# Substitutions in a minibinder against a bacterial AsnC family transcriptional regulator

The target is a bacterial transcriptional regulator of the AsnC family.

Target sequence: MQDKLDAVDREILRMLEKDAKTVVKTMAERLKMTKTPIYERIRRLEQEGVIKQYTAIVAKEMVEASITVFSFVSLEAQKGHLMDNFLSSVKALDEVVECFVVGGEFDFLLKVVVKDLNAYYDFAKTSIASLPNIGAVKSAFVLHEVKDETAFPLL

Starting binder sequence: GKDDKVQFLELYHDKDGNSKIYVAYESKDGKEHSYSKNYKKEQDEKTIKVLVAALHAALDEKDGEKAEQILKDN

Backbone model:
């Protein structure tokens, strides 16, 4: 059972989302607190799962070429267990970095990252279109990444 | 021409194996252009892949007119 986040917790989270290497001394100065209660709050946020993990965000264009494709997927039959089967299958696909259940013409939206268009075509054919109960797949190819933010806006 | 603003490239596949390719762009004068073409199940998959790659390259250069012409010709 998680406690409600307070204003100090939220500000610590904002600082860590901007820079996970922010030292506790800097947080203490900004929050006008001593270091111990901040360290204790960070430990609690980690233990309670509010902070899920620390990771590096890589500038993929400096490592190797990749493309992003948004795949919209509809199912032929929208039965609960068939939808759950699709979601389970998609969770196992490393190429799928995000998956959403959406409303409207399609049932799911996938954010797919692969090295090139041939890899996307092979992925879409072998990993998505091959699944049972697939209706239509619409691939919207990302031409420009105008904004790419990973920080969650804390309201 | 080059310097087109808003651009889309979409590939649609239905359950029967038919495909549709959609390109759209806004030219420098603000006019909107779009073109789509349907391909039956029998259309060679390799041909569709090459076409999408050519369209993607043209749109990456912000040349929507070239992309539209490629799709019209194929």
């Amino acid at each position: 059972m998680q406690d409600k986040l307070d204003a100090v917790d939220r500000e610590i989270l904002r600082m860590l989302e901007k820079d996970a290497k922010t030292v506790v001394k800097t947080m203490a100065e900004r929050l006008k607190m001593t270091k111990t209660p901040i360290y204790e709050r960070i430990r609690r946020l980690e233990q309670e799962g509010v902070i899920k993990q620390y990771t590096a965000i890589v500038a993929k264009e400096m490592v190797e070429a990749s493309i992003t494709v948004f795949s919209f997927v509809s199912l032929e039959a929208q039965k609960g267990h068939l939808m759950d089967n699709f979601l389970s299958s998609v969770k196992a696909l490393d190429e799928v970095v995000e998956c959403f259940v959406v409303g409207g013409e399609f049932d799911f939206l996938l954010k797919v990252v692969v090295k090139d268009l041939n890899a996307y075509y092979d992925f879409a054919k072998t990993s998505i279109a091959s699944l049972p109960n697939i209706g239509a797949v619409k691939s919207a190819f990302v031409l420009h990444e105008v904004k790419d933010e990973t920080a969650f806006p804390l309201l | 021409g080059k310097d087109d603003k808003v651009q889309f490239l979409e590939l649609y596949h239905d359950k029967d194996g038919n495909s549709k390719i959609y390109v759209a762009y806004e030219s420098k004068d603000g006019k909107e252009h779009s073109y789509s073409k349907n391909y039956k199940k029998e259309q060679d998959e390799k041909t569709i892949k090459v076409l999408v790659a050519a369209l993607h390259a043209a749109l990456d250069e912000k040349d929507g007119e070239k992309a539209e012409q490629i799709l019209k010709d194929n």

All structures are computed, and every statement about binding is a prediction drawn from the modelled interface rather than a measurement.

## Tryptophan in place of Glu10

The first step puts tryptophan in place of the binder's Glu10 and leaves predicted binding about the same. Both residues, on the first strand, lie against target Lys138 and Ala140, which suggests that this contact does not require a negative charge. The parent, meaning the best design so far, remains the starting sequence.

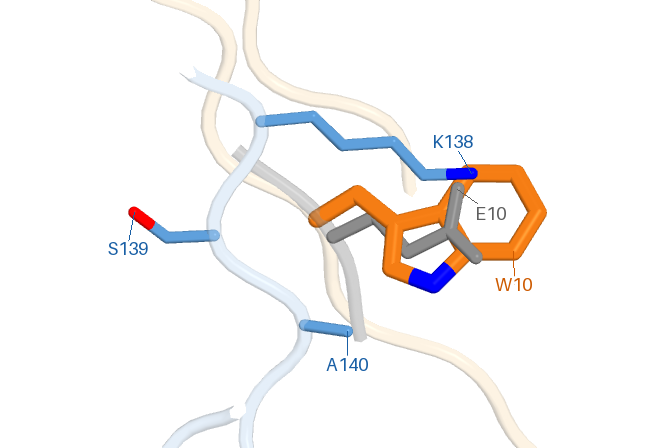
Tryptophan (orange) in place of binder Glu10 (gray), with target Lys138, Ser139 and Ala140 in blue. Throughout, dashed lines are the polar contacts of just the one model drawn; a bond that most other predictions lack is treated as absent in the text.

## Valine in place of Tyr12

Valine in place of Tyr12, on the same binder strand, is predicted to be harmless but brings no gain, so it is not kept. Tyrosine touches target Ala136 and Lys138, whereas valine reaches only Lys138. The ring and its extra contact appear dispensable.

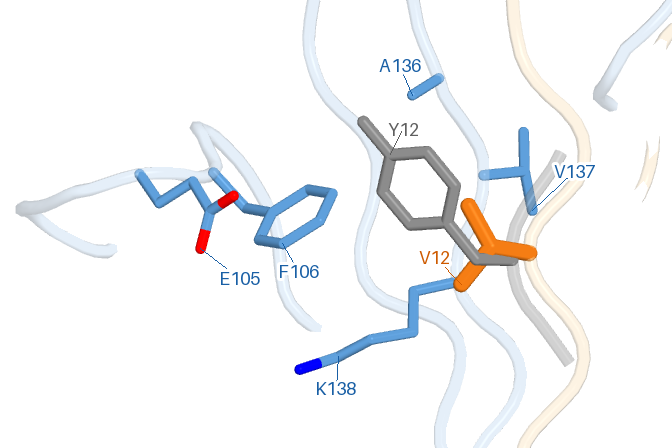
Valine in place of binder Tyr12, with target Glu105, Phe106, Ala136, Val137 and Lys138.

## Glycine in place of Leu11

With glycine in place of Leu11, the binder is predicted to bind worse, and the parent stands. This first-strand leucine rests against target Tyr121 and Phe141 while its backbone hydrogen bonds to that of Ser139. The variant cannot be placed reliably on the target. Glycine probably both removes nonpolar packing and loosens the strand that pairs with the target.

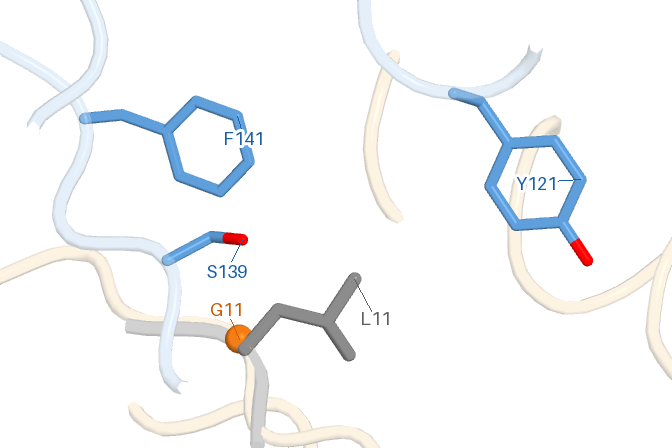
Glycine in place of binder Leu11, with target Tyr121, Ser139 and Phe141.

## Leucine in place of Lys49

Leucine in place of Lys49, on the binder's first helix, matches the parent in silico and is not adopted. Lysine touches target Tyr121 and forms a salt bridge with Asp122; leucine keeps the former contact and trades the latter for Leu117 and Asn118. Binder Leu11 and Ile48 also lose touch with Tyr121, so gains and losses may cancel.

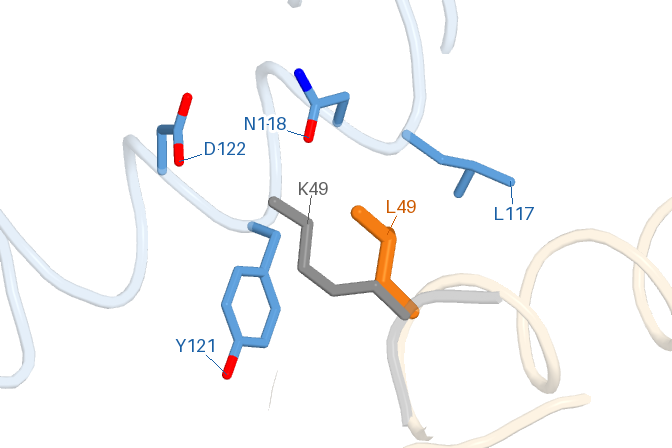
Leucine in place of binder Lys49, with target Leu117, Asn118, Tyr121 and Asp122.

## Isoleucine in place of His13

Isoleucine in place of the binder's His13 is predicted to be helpful, and this variant becomes the parent. The first strand keeps its backbone hydrogen bond to target Val137, while the side chain shifts from target Tyr121 to the helical residues Ala124 and Lys125.

Elsewhere, the backbone of binder Gly17 gains a hydrogen bond to Lys125, binder Ile48 reaches target Leu117 and Asn118, and binder Glu10 leaves target Ala140. Isoleucine plausibly suits the alanine methyl group and the aliphatic stem of lysine, although the surrounding adjustments may also contribute.

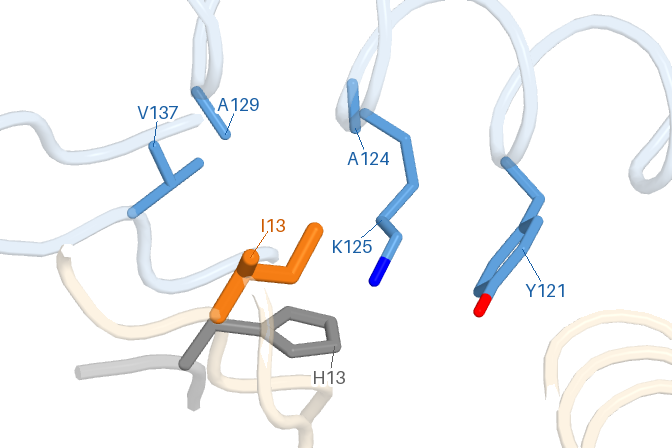
Isoleucine in place of binder His13, with target Tyr121, Ala124, Lys125, Ala129 and Val137.

## Alanine in place of Asp44

The variant with alanine in place of Asp44 underperforms in silico and is set aside. From the binder's first helix, aspartate touches and hydrogen bonds to target Tyr121 and forms a salt bridge with Lys125. Alanine retains only the packing against Tyr121. Binder Ile13 and Gly17 also lose Lys125, and binder Ile48 loses target Leu117, suggesting that the carboxylate helps organize a wider patch.

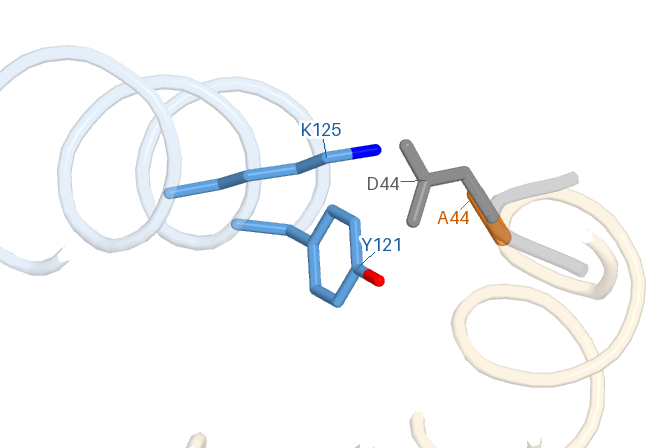
Alanine in place of binder Asp44, with target Tyr121 and Lys125.

## Tyrosine in place of Leu51

Tyrosine in place of Leu51, on the same binder helix, is predicted to be very harmful and is dropped. Leucine sits against target Leu117 and Phe141, whereas the variant yields no dependable model of the complex. A likely reason is that this nonpolar site cannot accommodate a larger, rigid ring bearing a hydroxyl group.

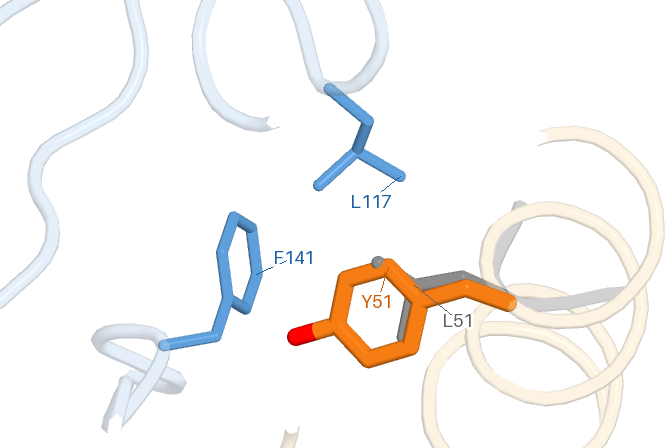
Tyrosine in place of binder Leu51, with target Leu117 and Phe141.

## Aspartate in place of Gln7

With aspartate in place of Gln7, the binder is predicted to bind worse, leaving the parent unchanged. Either residue, on the first strand, only grazes target Leu143, so the local contacts do not explain the result.

Changes elsewhere are mixed. Binder Leu9, Lys15 and Glu45 gain interactions with target Phe141, Glu76 and Tyr121, respectively. Binder Val6 loses target Leu143, binder Ile13 loses target Ala124, and binder Asp44 no longer hydrogen bonds to Tyr121.

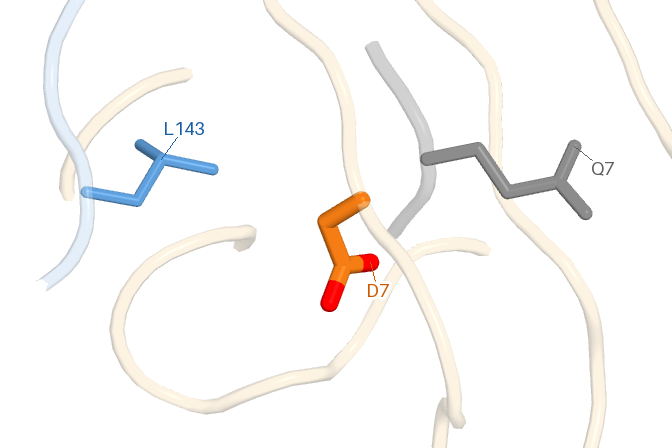
Aspartate in place of binder Gln7, with target Leu143.

## Glutamine in place of Tyr12

Glutamine in place of the binder's Tyr12 underperforms the parent in silico and is not kept. Both side chains lie against target Lys138, and binder Leu9 even gains contact with target Phe141. The contacts offer no clear cause, though a polar amide may suit this strand position less well than tyrosine or valine does.

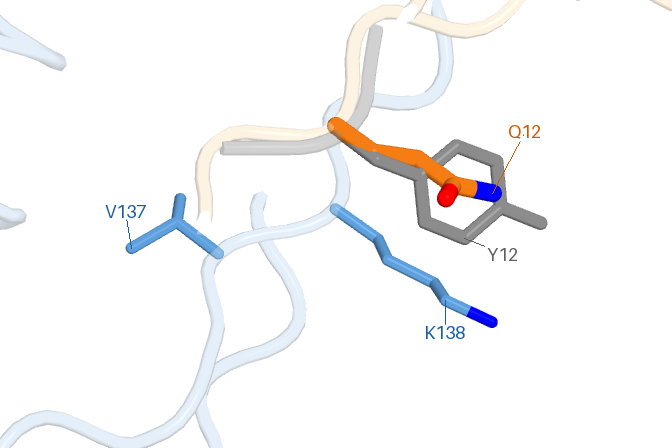
Glutamine in place of binder Tyr12, with target Val137 and Lys138.

## Arginine in place of Ile48

With arginine in place of Ile48, the binder is predicted to bind better, and the substitution is carried forward. Isoleucine, on the first helix, touches target Leu117, Asn118 and Tyr121. Of these, arginine keeps only Tyr121, but it adds a salt bridge to target Asp122. Its long stem and charged tip seem well matched to an aromatic ring beside an acid.

Binder Asp44 meanwhile loses its salt bridge with target Lys125 and gains a backbone hydrogen bond to Tyr121, and binder Leu9 settles against target Phe141.

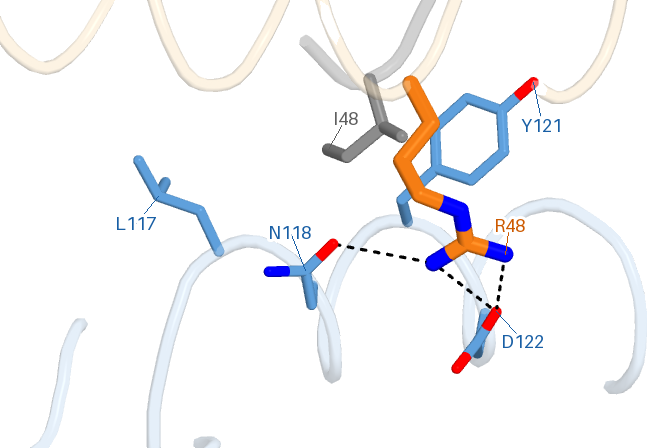
Arginine in place of binder Ile48, with target Leu117, Asn118, Tyr121 and Asp122.

## Tryptophan in place of Thr47

Tryptophan in place of Thr47, on the binder's first helix, is predicted to be harmful, so threonine stays. Threonine rests against target Tyr121, while tryptophan finds no consistent partner on the target. Binder Leu11 and Asp44 lose their packing against Tyr121, and binder Leu51 loses target Phe141. The bulky ring may disturb its neighbours more than is repaid by new links from binder Asp44 to target Lys125 and from binder Val52 to target Asn118.

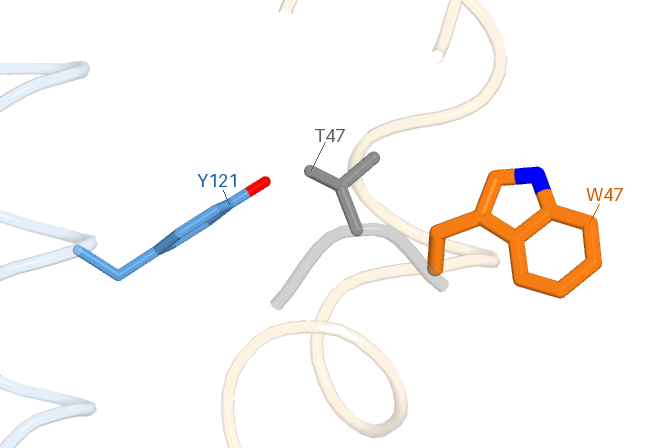
Tryptophan in place of binder Thr47, with target Tyr121.

## Methionine in place of Tyr12

Predicted binding hardly changes with methionine in place of the binder's Tyr12, and the parent is retained. Like valine, methionine keeps the contact with target Lys138 and gives up Ala136. A nonpolar surface against the lysine appears sufficient.

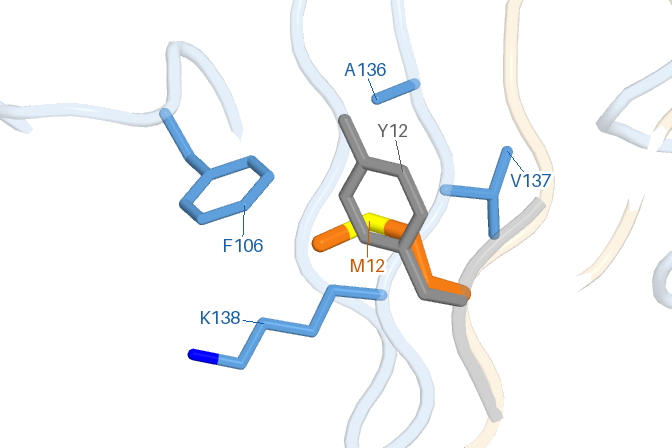
Methionine in place of binder Tyr12, with target Phe106, Ala136, Val137 and Lys138.

## Valine in place of Arg48

Valine in place of the binder's Arg48 underperforms in silico, and arginine stays. Valine touches target Asn118 and Tyr121 but cannot form the salt bridge with Asp122. Binder Asp44 trades its backbone hydrogen bond to Tyr121 for the earlier salt bridge with target Lys125, and binder Ile13 loses target Ala129. That both valine and isoleucine trail arginine supports a role for its charge and reach.

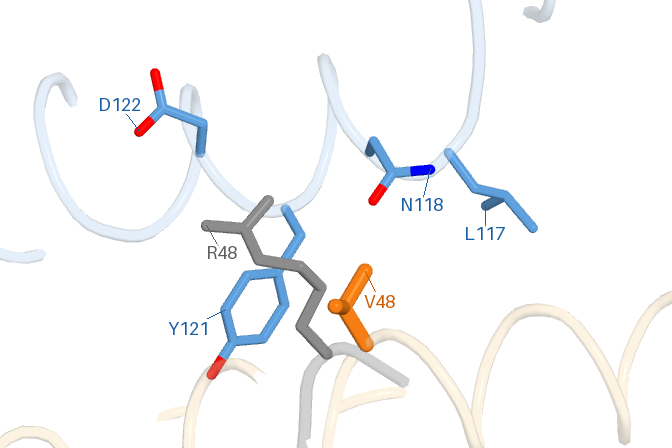
Valine in place of binder Arg48, with target Leu117, Asn118, Tyr121 and Asp122.

## Isoleucine in place of Tyr12

Isoleucine in place of the binder's Tyr12 is predicted to be neutral and is not carried forward. Contact with target Lys138 again persists while Ala136 is lost. Valine, methionine and isoleucine are tolerated where glutamine is not, so nonpolar character seems to matter more here than shape.

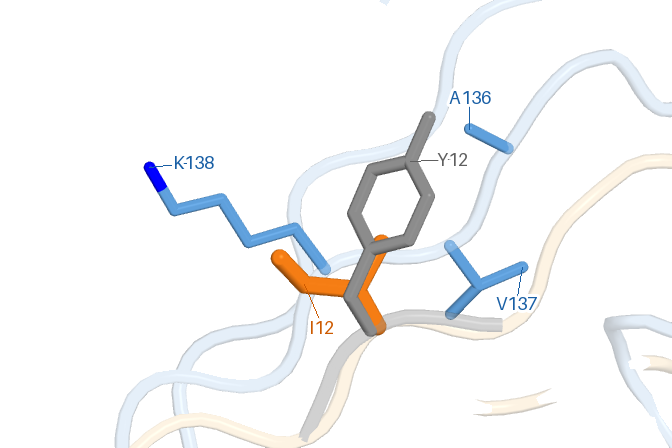
Isoleucine in place of binder Tyr12, with target Ala136, Val137 and Lys138.

## Arginine in place of Ile13

This step puts arginine in place of the binder's Ile13 and performs on a par with the parent in silico, so isoleucine remains. Arginine preserves the backbone bond to target Val137 but exchanges packing against Ala124, Lys125 and Ala129 for a hydrogen bond to Tyr121.

Binder Asp44 gains packing and a salt bridge with Lys125, and binder Leu51 reaches Tyr121, while binder Gly17 loses Lys125 and binder Leu9 loses target Phe141. A different set of interactions can apparently compensate for isoleucine's nonpolar contacts.

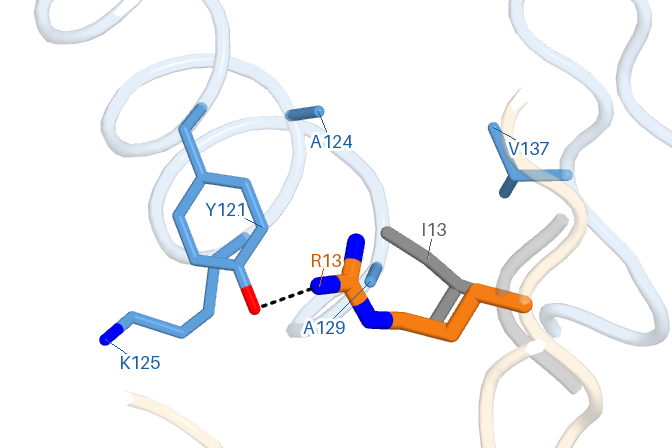
Arginine in place of binder Ile13, with target Tyr121, Ala124, Lys125, Ala129 and Val137.

## Phenylalanine in place of Leu55

Phenylalanine in place of Leu55, on the binder's first helix, outperforms the parent in silico and is adopted. Both residues contact target Leu117 and Phe141, but the aromatic ring may cover this nonpolar surface more fully. Nearby packing also shifts: binder Leu9 gains target Leu143, binder Val52 gains target Asn118, and binder Leu51 moves from Phe141 to target Tyr121, which binder Leu11 no longer touches.

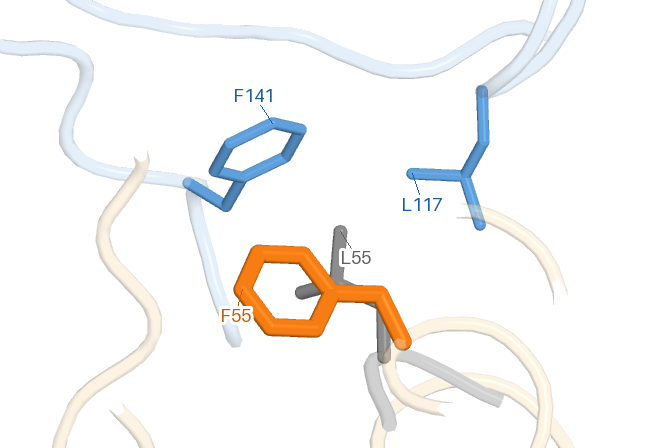
Phenylalanine in place of binder Leu55, with target Leu117 and Phe141.

## Isoleucine in place of Val6

With isoleucine in place of Val6, the binder is predicted to bind about as well as before, and the parent stands. Either first-strand residue lies against target Leu143, so the extra carbon seems to add little.

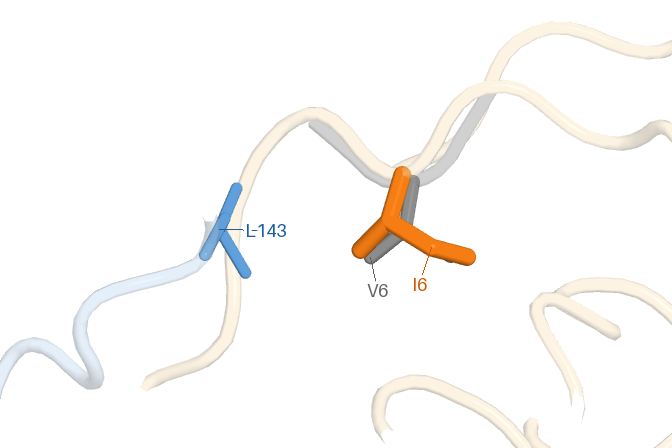
Isoleucine in place of binder Val6, with target Leu143.

## Aspartate in place of Glu10

Aspartate in place of the binder's Glu10 makes little predicted difference and is not kept. In this parent, glutamate both touches target Lys138 and forms a salt bridge with it. The shorter aspartate merely brushes Lys138, Ser139 and Ala140, and binder Tyr12 loses target Ala136. Together with the tryptophan result, this suggests that the salt bridge contributes little.

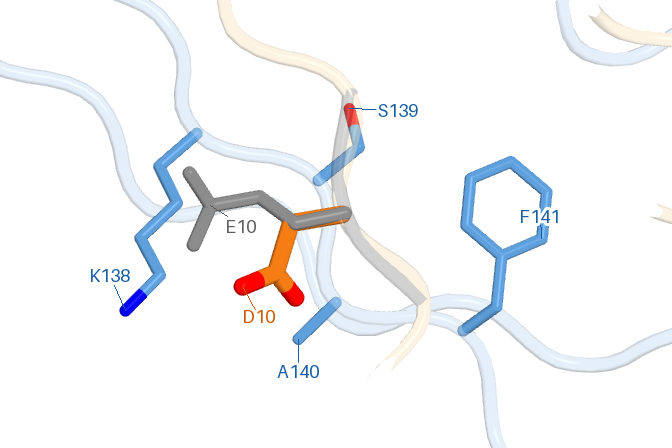
Aspartate in place of binder Glu10, with target Lys138, Ser139, Ala140 and Phe141.

## Leucine in place of Ile13

Leucine in place of the binder's Ile13 is predicted to be harmless, without displacing the parent. It keeps the backbone bond to target Val137 and the packing against Ala124 and Lys125, but misses Ala129. Lys125 loses a hydrogen bond with binder Ser19 and gains a salt bridge with binder Asp44, in what may be an even exchange.

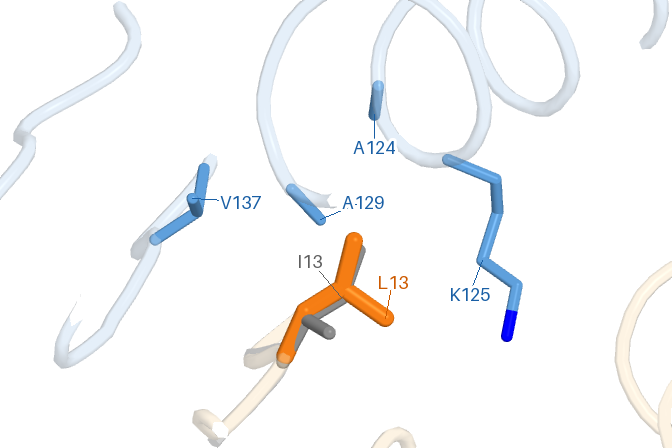
Leucine in place of binder Ile13, with target Ala124, Lys125, Ala129 and Val137.

## The design with Ile13, Arg48 and Phe55

The best design of the series carries isoleucine in place of His13, arginine in place of Ile48 and phenylalanine in place of Leu55. It is predicted to bind far better than the starting binder, and its interface is modelled with confidence.

Final binder sequence: GKDDKVQFLELYIDKDGNSKIYVAYESKDGKEHSYSKNYKKEQDEKTRKVLVAAFHAALDEKDGEKAEQILKDN

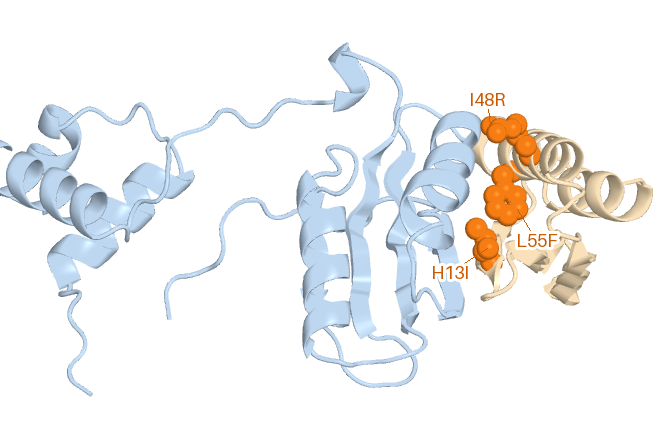
The final complex, with the target in pale blue, the binder in pale orange and the side chains that differ from the start as orange spheres.

The predictions favor a binder that pairs with the target's strand and also covers the adjacent helix. The backbones of binder residues 9, 11, 13 and 15 hydrogen bond to target Phe141, Ser139, Val137 and Gly135, respectively. Along this binder strand, the models prefer leucine to glycine at position 11 and a largely nonpolar side chain at 12. Isoleucine is preferred to histidine at 13, where leucine and arginine serve about as well as isoleucine. Positions 6 and 10 tolerate the substitutions tried.

On the binder's helix, the predictions favor aspartate at 44, the compact threonine at 47 and arginine at 48, all gathered around target Tyr121, with the arginine also pairing with Asp122. They also favor leucine at 51 and phenylalanine at 55, which between them cover target Tyr121, Leu117 and Phe141.

The models disfavor glycine at binder position 11, aspartate at 7, glutamine at 12, alanine at 44 and short aliphatic residues at 48. The predicted effect of an aromatic ring depends on its site: phenylalanine helps at 55, whereas tryptophan at 47 and especially tyrosine at 51 are best avoided.